Client: The target is the bacterial glycine cleavage system H protein: MEYEGYVFPDDLKYEKNHFWAKMEGDLVVTGATEFISKQAGEITFVDLPEEGDDASQGKPYGSIESGKWVGRIYAVVSGEIVEVNSLLEDEPEKMNESPYGEAWICKIRPSNLEEEMKALMDPNDAFKDFIKEEIRKIEEQKK

The starting minibinder is: GDEIRELALFLAEHEDRINSFEDVEEIVREFFRERGREVRNDRKYVSRVLMFLMQDEDKWFVRFEDEGEIIEYLKRKIREFKRQ

In silico complex, binder last:
């Protein structure tokens, strides 16, 4: 799906702070959407979550920084973090270049998969309305 | 937790030295050196202090014109933290 110049792949699910989720076997893979990277500009630093740590759906567990943006990384589901993408420590700009591919952030072994995946957004007409409102909010911050 | 809060208090004691990220990084190294430690990834601790000081921010993110504005934001949050 494409909306307002942003791409949101059809096979992903999304949460309100602009992170995506994808099933990979019994794990949930997550990363930042293009909405984040296009707002942030060139990303220069990422504080990744740690393997072995717990994630809680909707709670911050890391950060993304650029010259123009300081924001948190939010967990898409609750569970144990079993793998982190260390590429982002050396090449944080991959989040600009390949947000849905090379720049995945971590993989989570979910603790409440069925319920929490149902709470995520599909890239449908309601999601377009959500993105429209998010764009409006960002434009208001510029004032 | 407690370590990042203590680091924030330490930065507050040295606010007048903060004019760049390099200044913040040096103060972070001093904090740990006083505690018998040398840190290799001081950039990570700068980020974590900033996230700690931002926990009362009701926006999901904060946007700036440049890094200088990030430094001024940090100093403002430090002053607010000191008053608590």
């Amino acid at each position: 799906m494409e909306y307002e110049g942003y791409v949101f792949p059809d096979d992903l699910k999304y949460e309100k702070n602009h992170f995506w989720a994808k099933m990979e076997g019994d794990l949930v893979v997550t990363g930042a959407t293009e909405f984040i990277s296009k707002q942030a500009g060139e990303i220069t630093f990422v504080d990744l979550p740690e393997e072995g740590d717990d994630a809680s759906q909707g709670k911050p567990y890391g950060s993304i920084e650029s010259g123009k943006w300081v924001g948190r990384i939010y967990a898409v589901v609750s569970g144990e973090i079993v793998e982190v993408n260390s590429l982002l420590e050396d090449e944080p700009e991959k989040m600009n270049e390949s947000p849905y591919g090379e720049a995945w952030i971590c993989k989570i072994r979910p603790s409440n998969l069925e319920e929490e995946m149902k709470a995520l957004m599909d890239p449908n007409d309601a999601f377009k309305d959500f993105i429209k409102e998010e764009i409006r909010k960002i434009e208001e911050q510029k004032k | 937790g407690d370590e990042i809060r203590e680091l924030a208090l330490f930065l507050a004691e040295h606010e007048d030295r903060i004019n760049s990220f390099e200044d913040v990084e040096e103060i972070v190294r001093e904090f740990f050196r006083e505690r018998g430690r040398e840190v290799r990834n001081d950039r990570k601790y700068v980020s974590r202090v900033l996230m700690f000081l931002m926990q009362d921010e009701d926006k999901w993110f904060v946007r700036f014109e440049d890094e200088g504005e990030i430094i001024e934001y940090l100093k403002r949050k430090i002053r607010e933290f000191k008053r608590q």

Consultant: All structures and binding effects here are computed, not measured.

Client: Do histidine in place of Arg48, histidine in place of Lys59 and glutamine in place of Phe64 make the binder stick better?

Consultant: No, predicted binding is far worse, with no reliable placement on the target. Arg48 in helix 3 forms salt bridges with target Asp47 and Glu50, which a mostly neutral histidine would struggle to keep. In the loops, Lys59 meets target Gln141 and Phe64 covers target Val70, so any of these substitutions could matter.

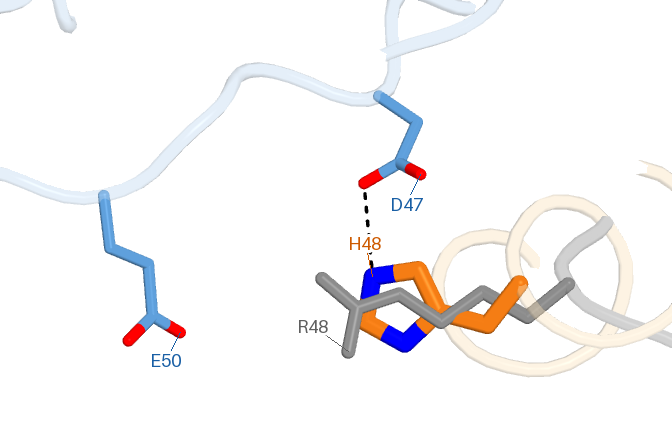
Histidine in place of binder Arg48 near target Asp47 and Glu50, with old side chains gray, new ones orange and target residues blue. Dashes in these pictures mark polar contacts in a single prediction; a bond that most other predictions lack is treated as absent in the text.

Client: Would aspartate in place of Met54, lysine in place of Arg63 and tyrosine in place of Phe64 be worth keeping?

Consultant: No, predicted binding declines sharply, leaving no dependable pose. Loop residue Met54 and Phe64 both rest against target Val70, a nonpolar surface that may disfavor added charge or polarity.

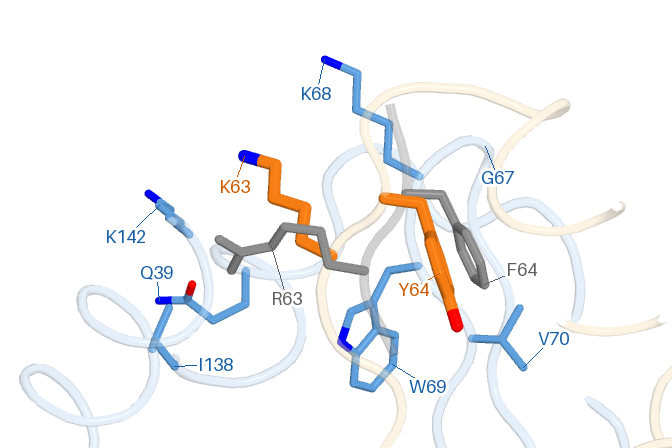
Lysine in place of binder Arg63 and tyrosine in place of Phe64, near target Trp69, Val70 and Lys142.

Client: Is binding impaired by glutamate in place of Met54 and tryptophan in place of Phe64?

Consultant: Yes, severely in the prediction, and the pose is uncertain. Acid and extra bulk may both fit poorly beside target Val70.

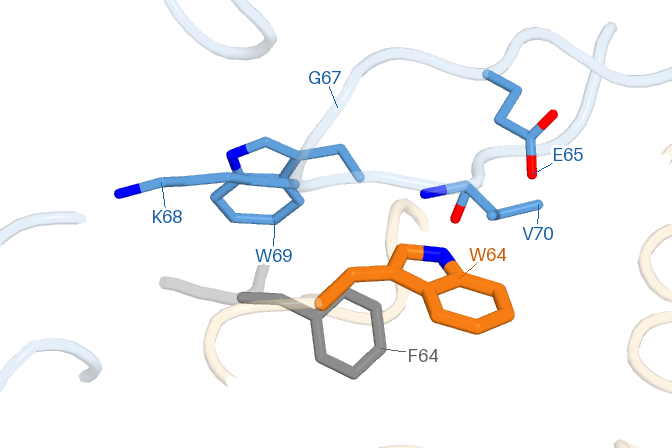
Tryptophan in place of binder Phe64, near target Lys68 and Val70.

Client: Do glutamate in place of Met51, methionine in place of Val62 and tryptophan in place of Phe64 improve binding?

Consultant: No, it is predicted to be much worse, without a credible complex. Met51 in helix 3 lies against target Ser63 and Arg72, while the backbones of strand residue Val62 and Phe64 pair with target Val70 and Lys68. The culprit is unclear.

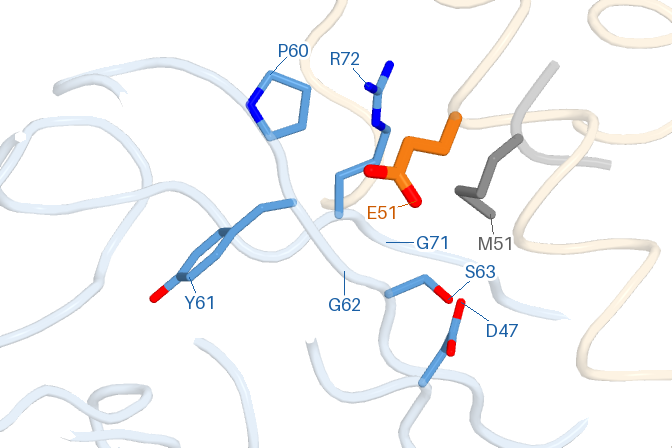
Glutamate in place of binder Met51, near target Ser63 and Arg72.

Client: Would arginine in place of Lys44 and methionine in place of Arg63 be worth adopting?

Consultant: Not especially; predicted binding barely changes. Position 44 in helix 3 trades its salt bridge with target Glu50 for contact with Asp47. In the strand, Met63 removes a positive charge near target Lys142 and touches that residue and Trp69. Loss and gain may cancel, and the starting design remains the current lead.

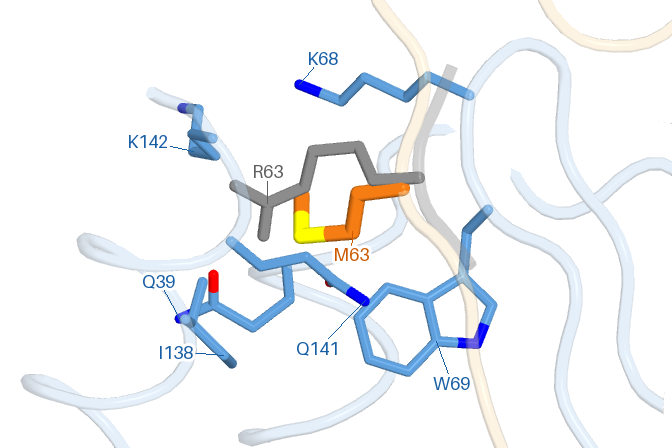
Methionine in place of binder Arg63, near target Trp69 and Lys142.

Client: Is binding impaired by lysine in place of Met51, arginine in place of Phe61 and isoleucine in place of Glu65?

Consultant: Yes, heavily in the model, which finds no convincing pose. Lys51 would bring like charge toward target Arg72, and strand residue Phe61 gives up its ring's contact with target Trp69 and Ile138. Loop residue Glu65 only grazes the target to begin with.

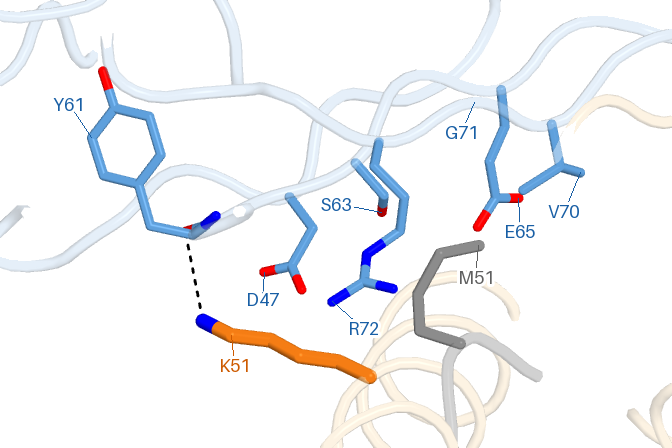
Lysine in place of binder Met51, near target Ser63 and Arg72.

Client: Do lysine in place of Trp60 and phenylalanine in place of Arg63 make it stick better?

Consultant: Yes, predicted binding improves, making this the current lead. Loop position 60 exchanges contact with target Asn17 and Tyr74 for a salt bridge to Glu134 and a hydrogen bond to the Lys16 backbone. Phe63 nestles among target Gln39, Trp69, Ile138 and Lys142, plausibly replacing repulsion with nonpolar packing. Binder Phe61 also gains contacts, so the credit cannot be divided.

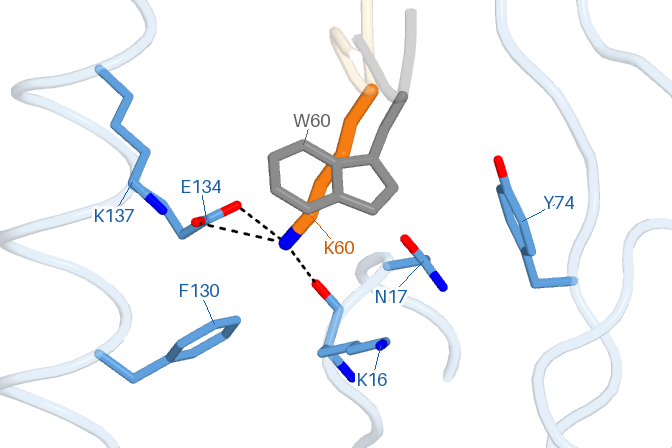
Lysine in place of binder Trp60, near target Lys16, Asn17 and Glu134.

Client: Would arginine in place of Lys60 and leucine in place of Phe64 be worth keeping?

Consultant: No, predicted binding declines and the pose becomes unreliable. Arginine preserves the charge, but leucine may not reproduce the ring's fit against target Lys68 and Val70.

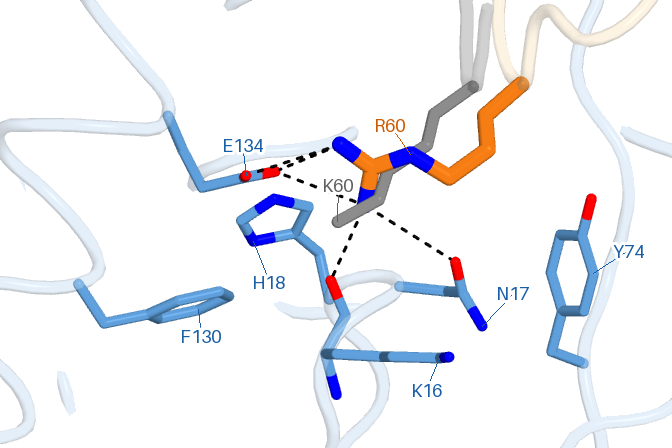
Arginine in place of binder Lys60, near target Lys16 and Glu134.

Client: Is binding impaired by serine in place of Met51 and lysine in place of Val62?

Consultant: Yes, it is predicted to weaken. Lys62 keeps the backbone pairing with target Val70. The small Ser51 still touches target Arg72 but loses its hydrogen bond there and the contact with Ser63, making it the likelier cause.

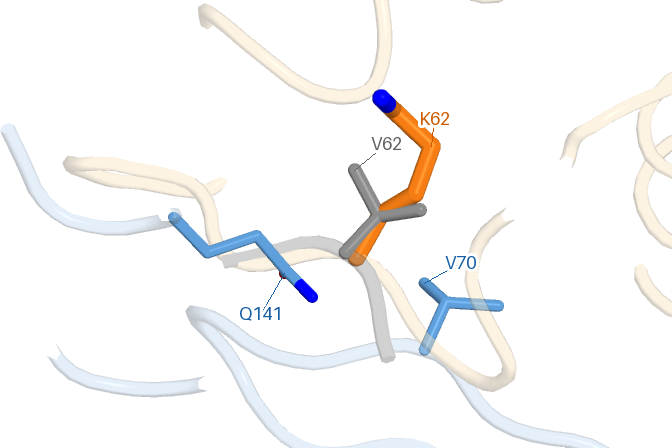
Lysine in place of binder Val62, near target Val70 and Gln141.

Client: Do serine in place of Met51 and histidine in place of Phe61 help?

Consultant: No, modelled binding is worse. Ser51 hardly reaches target Arg72. His61 keeps target Trp69 and gains Gly71, but loses His18, Phe35, Ile36 and Ile138.

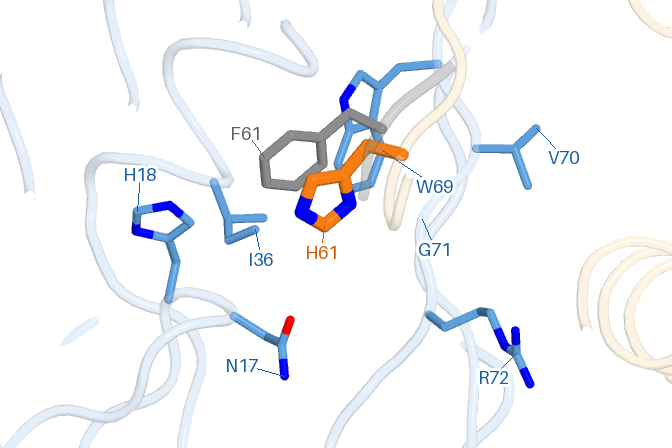
Histidine in place of binder Phe61, near target Ile36, Trp69 and Gly71.

Client: Would valine in place of Leu50 and valine in place of Phe63 be worth adopting?

Consultant: No, predicted binding declines. Position 50 in helix 3 now just brushes target Val70, and Val63 loses the ring's close fit around target Trp69. Both side chains seem too short.

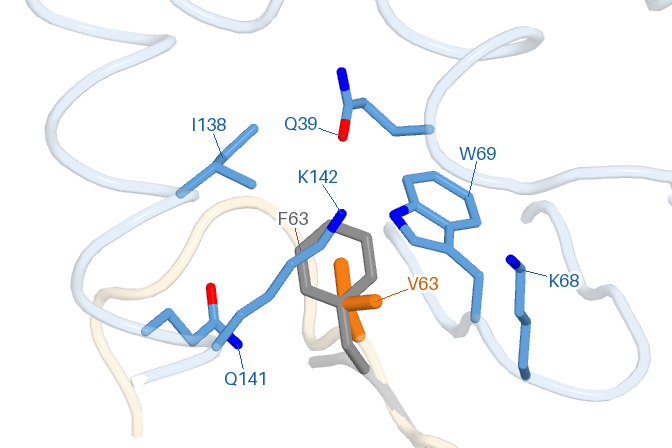
Valine in place of binder Phe63, near target Trp69, Ile138 and Lys142.

Client: Is binding impaired by glutamate in place of Gln55, histidine in place of Phe61 and lysine in place of Val62?

Consultant: Not at all; it is predicted to strengthen, and this becomes the current lead. His61 trades several nonpolar contacts for hydrogen bonding to target Gln39 and Gln141, while retaining Trp69. Lys62 preserves the backbone pairing, and loop position 55 still only grazes target Arg72. His61 and Lys62 each fared worse alongside Ser51, which suggests the serine was the problem.

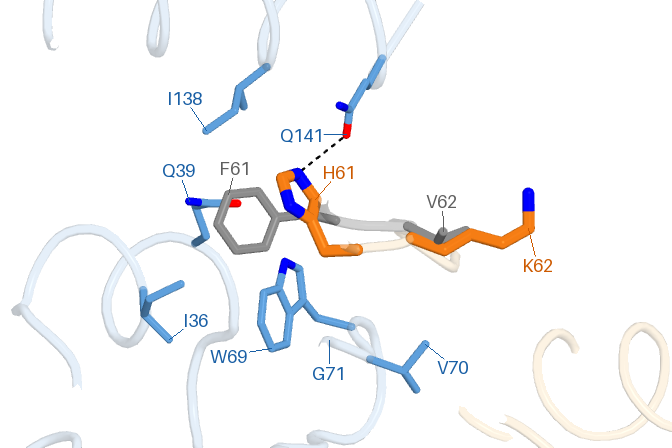
Histidine in place of binder Phe61 and lysine in place of Val62, near target Gln39, Val70 and Gln141.

Client: Do leucine in place of Arg48, phenylalanine in place of Leu50 and proline in place of Ile70 improve binding?

Consultant: No, it is predicted to be far worse, with no trustworthy pose. Leu48 cannot form salt bridges with target Asp47 and Glu50, Phe50 may crowd target Val70, and proline may distort binder helix 4.

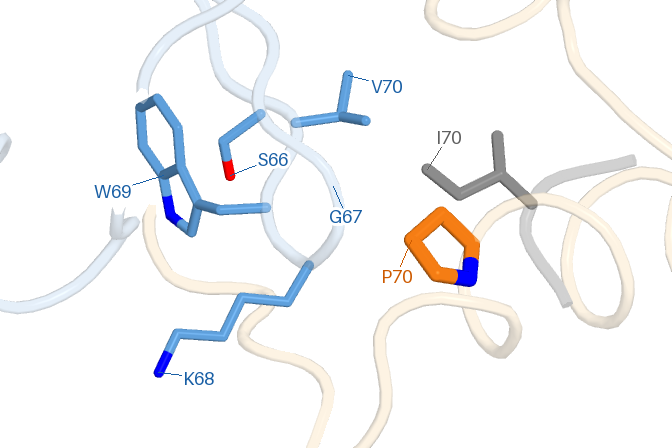
Proline in place of binder Ile70, near target Ser66, Gly67 and Val70.

Client: Would arginine in place of His14 and valine in place of Phe64 be worth keeping?

Consultant: No, predicted binding falls steeply and the placement is doubtful. His14 in helix 1 has no lasting target contact, so suspicion falls on losing the ring beside target Lys68 and Val70.

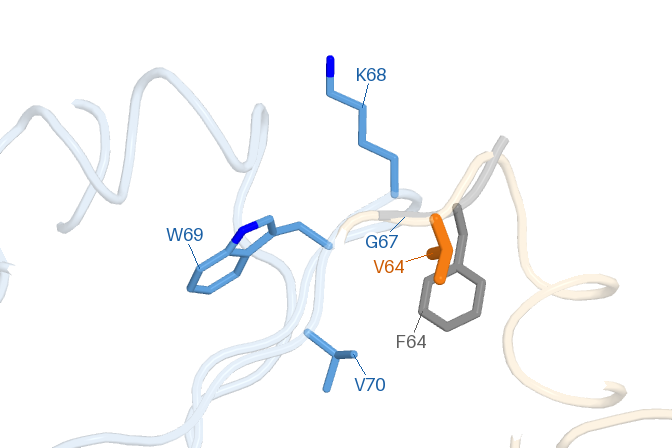
Valine in place of binder Phe64, near target Lys68 and Val70.

Client: Is binding impaired by arginine in place of Lys44 and proline in place of Asp66?

Consultant: Yes, in the prediction. Arg44 gains salt bridges with target Asp47 and Glu50, but binder Arg48 loses its bridge to Glu50. Proline gives up a faint contact with target Gly67 and may strain the binder's loop.

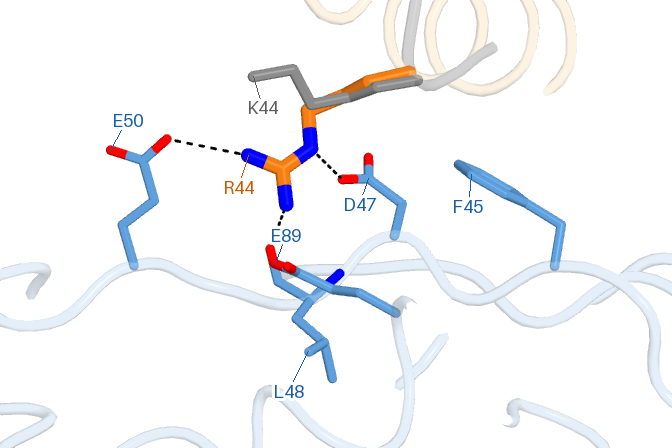
Arginine in place of binder Lys44, near target Asp47, Leu48 and Glu50.

Client: Do tyrosine in place of Phe21 and proline in place of Asp42 make it stick better?

Consultant: Yes, predicted binding improves, giving us the current lead. Tyr21 in helix 2 now skims target Glu65, while position 42 in helix 3 still makes no stable contact. These contacts don't explain the gain.

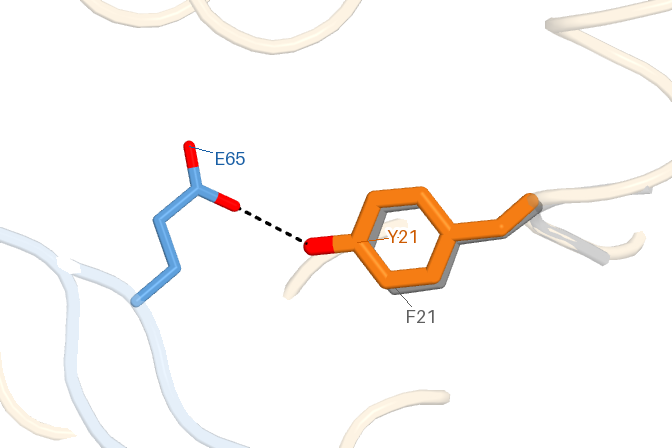
Tyrosine in place of binder Phe21, near target Glu65.

Client: Would arginine in place of Lys44 and leucine in place of Met54 be worth adopting?

Consultant: Yes, predicted binding improves, so both stay. Lys44 already bridges to target Glu50; arginine's broader charged group also bridges to Asp47 and hydrogen bonds to the Leu48 backbone, while its side chain meets Phe45. Leu54 loosens contact with target Val70. Given arginine's earlier results, any benefit from it seems to depend on the accompanying substitutions.

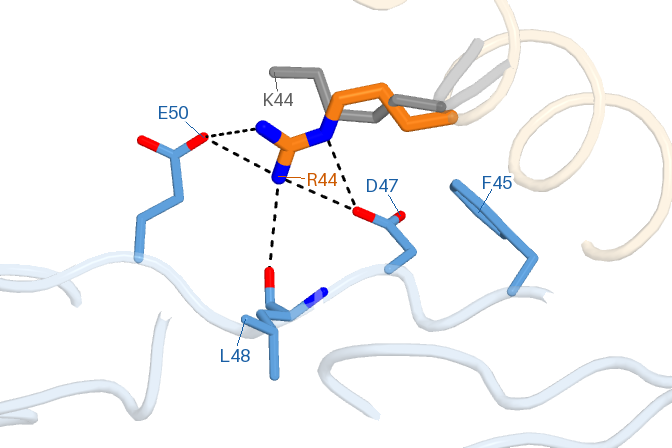
Arginine in place of binder Lys44, near target Phe45, Asp47, Leu48 and Glu50.

Client: Which design is best overall?

Consultant: This last one, predicted to bind far better than the start, with a confidently modelled interface: GDEIRELALFLAEHEDRINSYEDVEEIVREFFRERGREVRNPRRYVSRVLMFLLEDEDKKHKFFEDEGEIIEYLKRKIREFKRQ

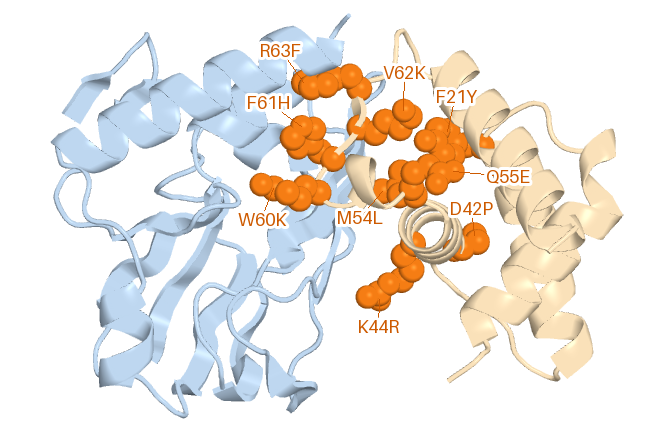
The final complex, with the target pale blue, the binder pale orange and side chains that differ from the start as orange spheres.

Client: What does this target want from a binder?

Consultant: The predictions favor positive side chains along helix 3: Arg43 facing target Glu65, and Arg44 and Arg48 facing Asp47 and Glu50. Between them, binder Ser47 hydrogen bonds to target Ser63 and Glu65. Around target Val70 they favor nonpolar Leu50, Met51 and Phe64, with the backbones of binder residues 62 and 64 pairing along the target's strand. Beside target Trp69, they favor a hydrogen-bonding ring at 61 and phenylalanine at 63.

They disfavor removing the charge at 48, shrinking 50, 51 or 63, putting charge at 51 or acid at 54, and replacing Phe64. Every design combines substitutions, so each of these preferences is an inference.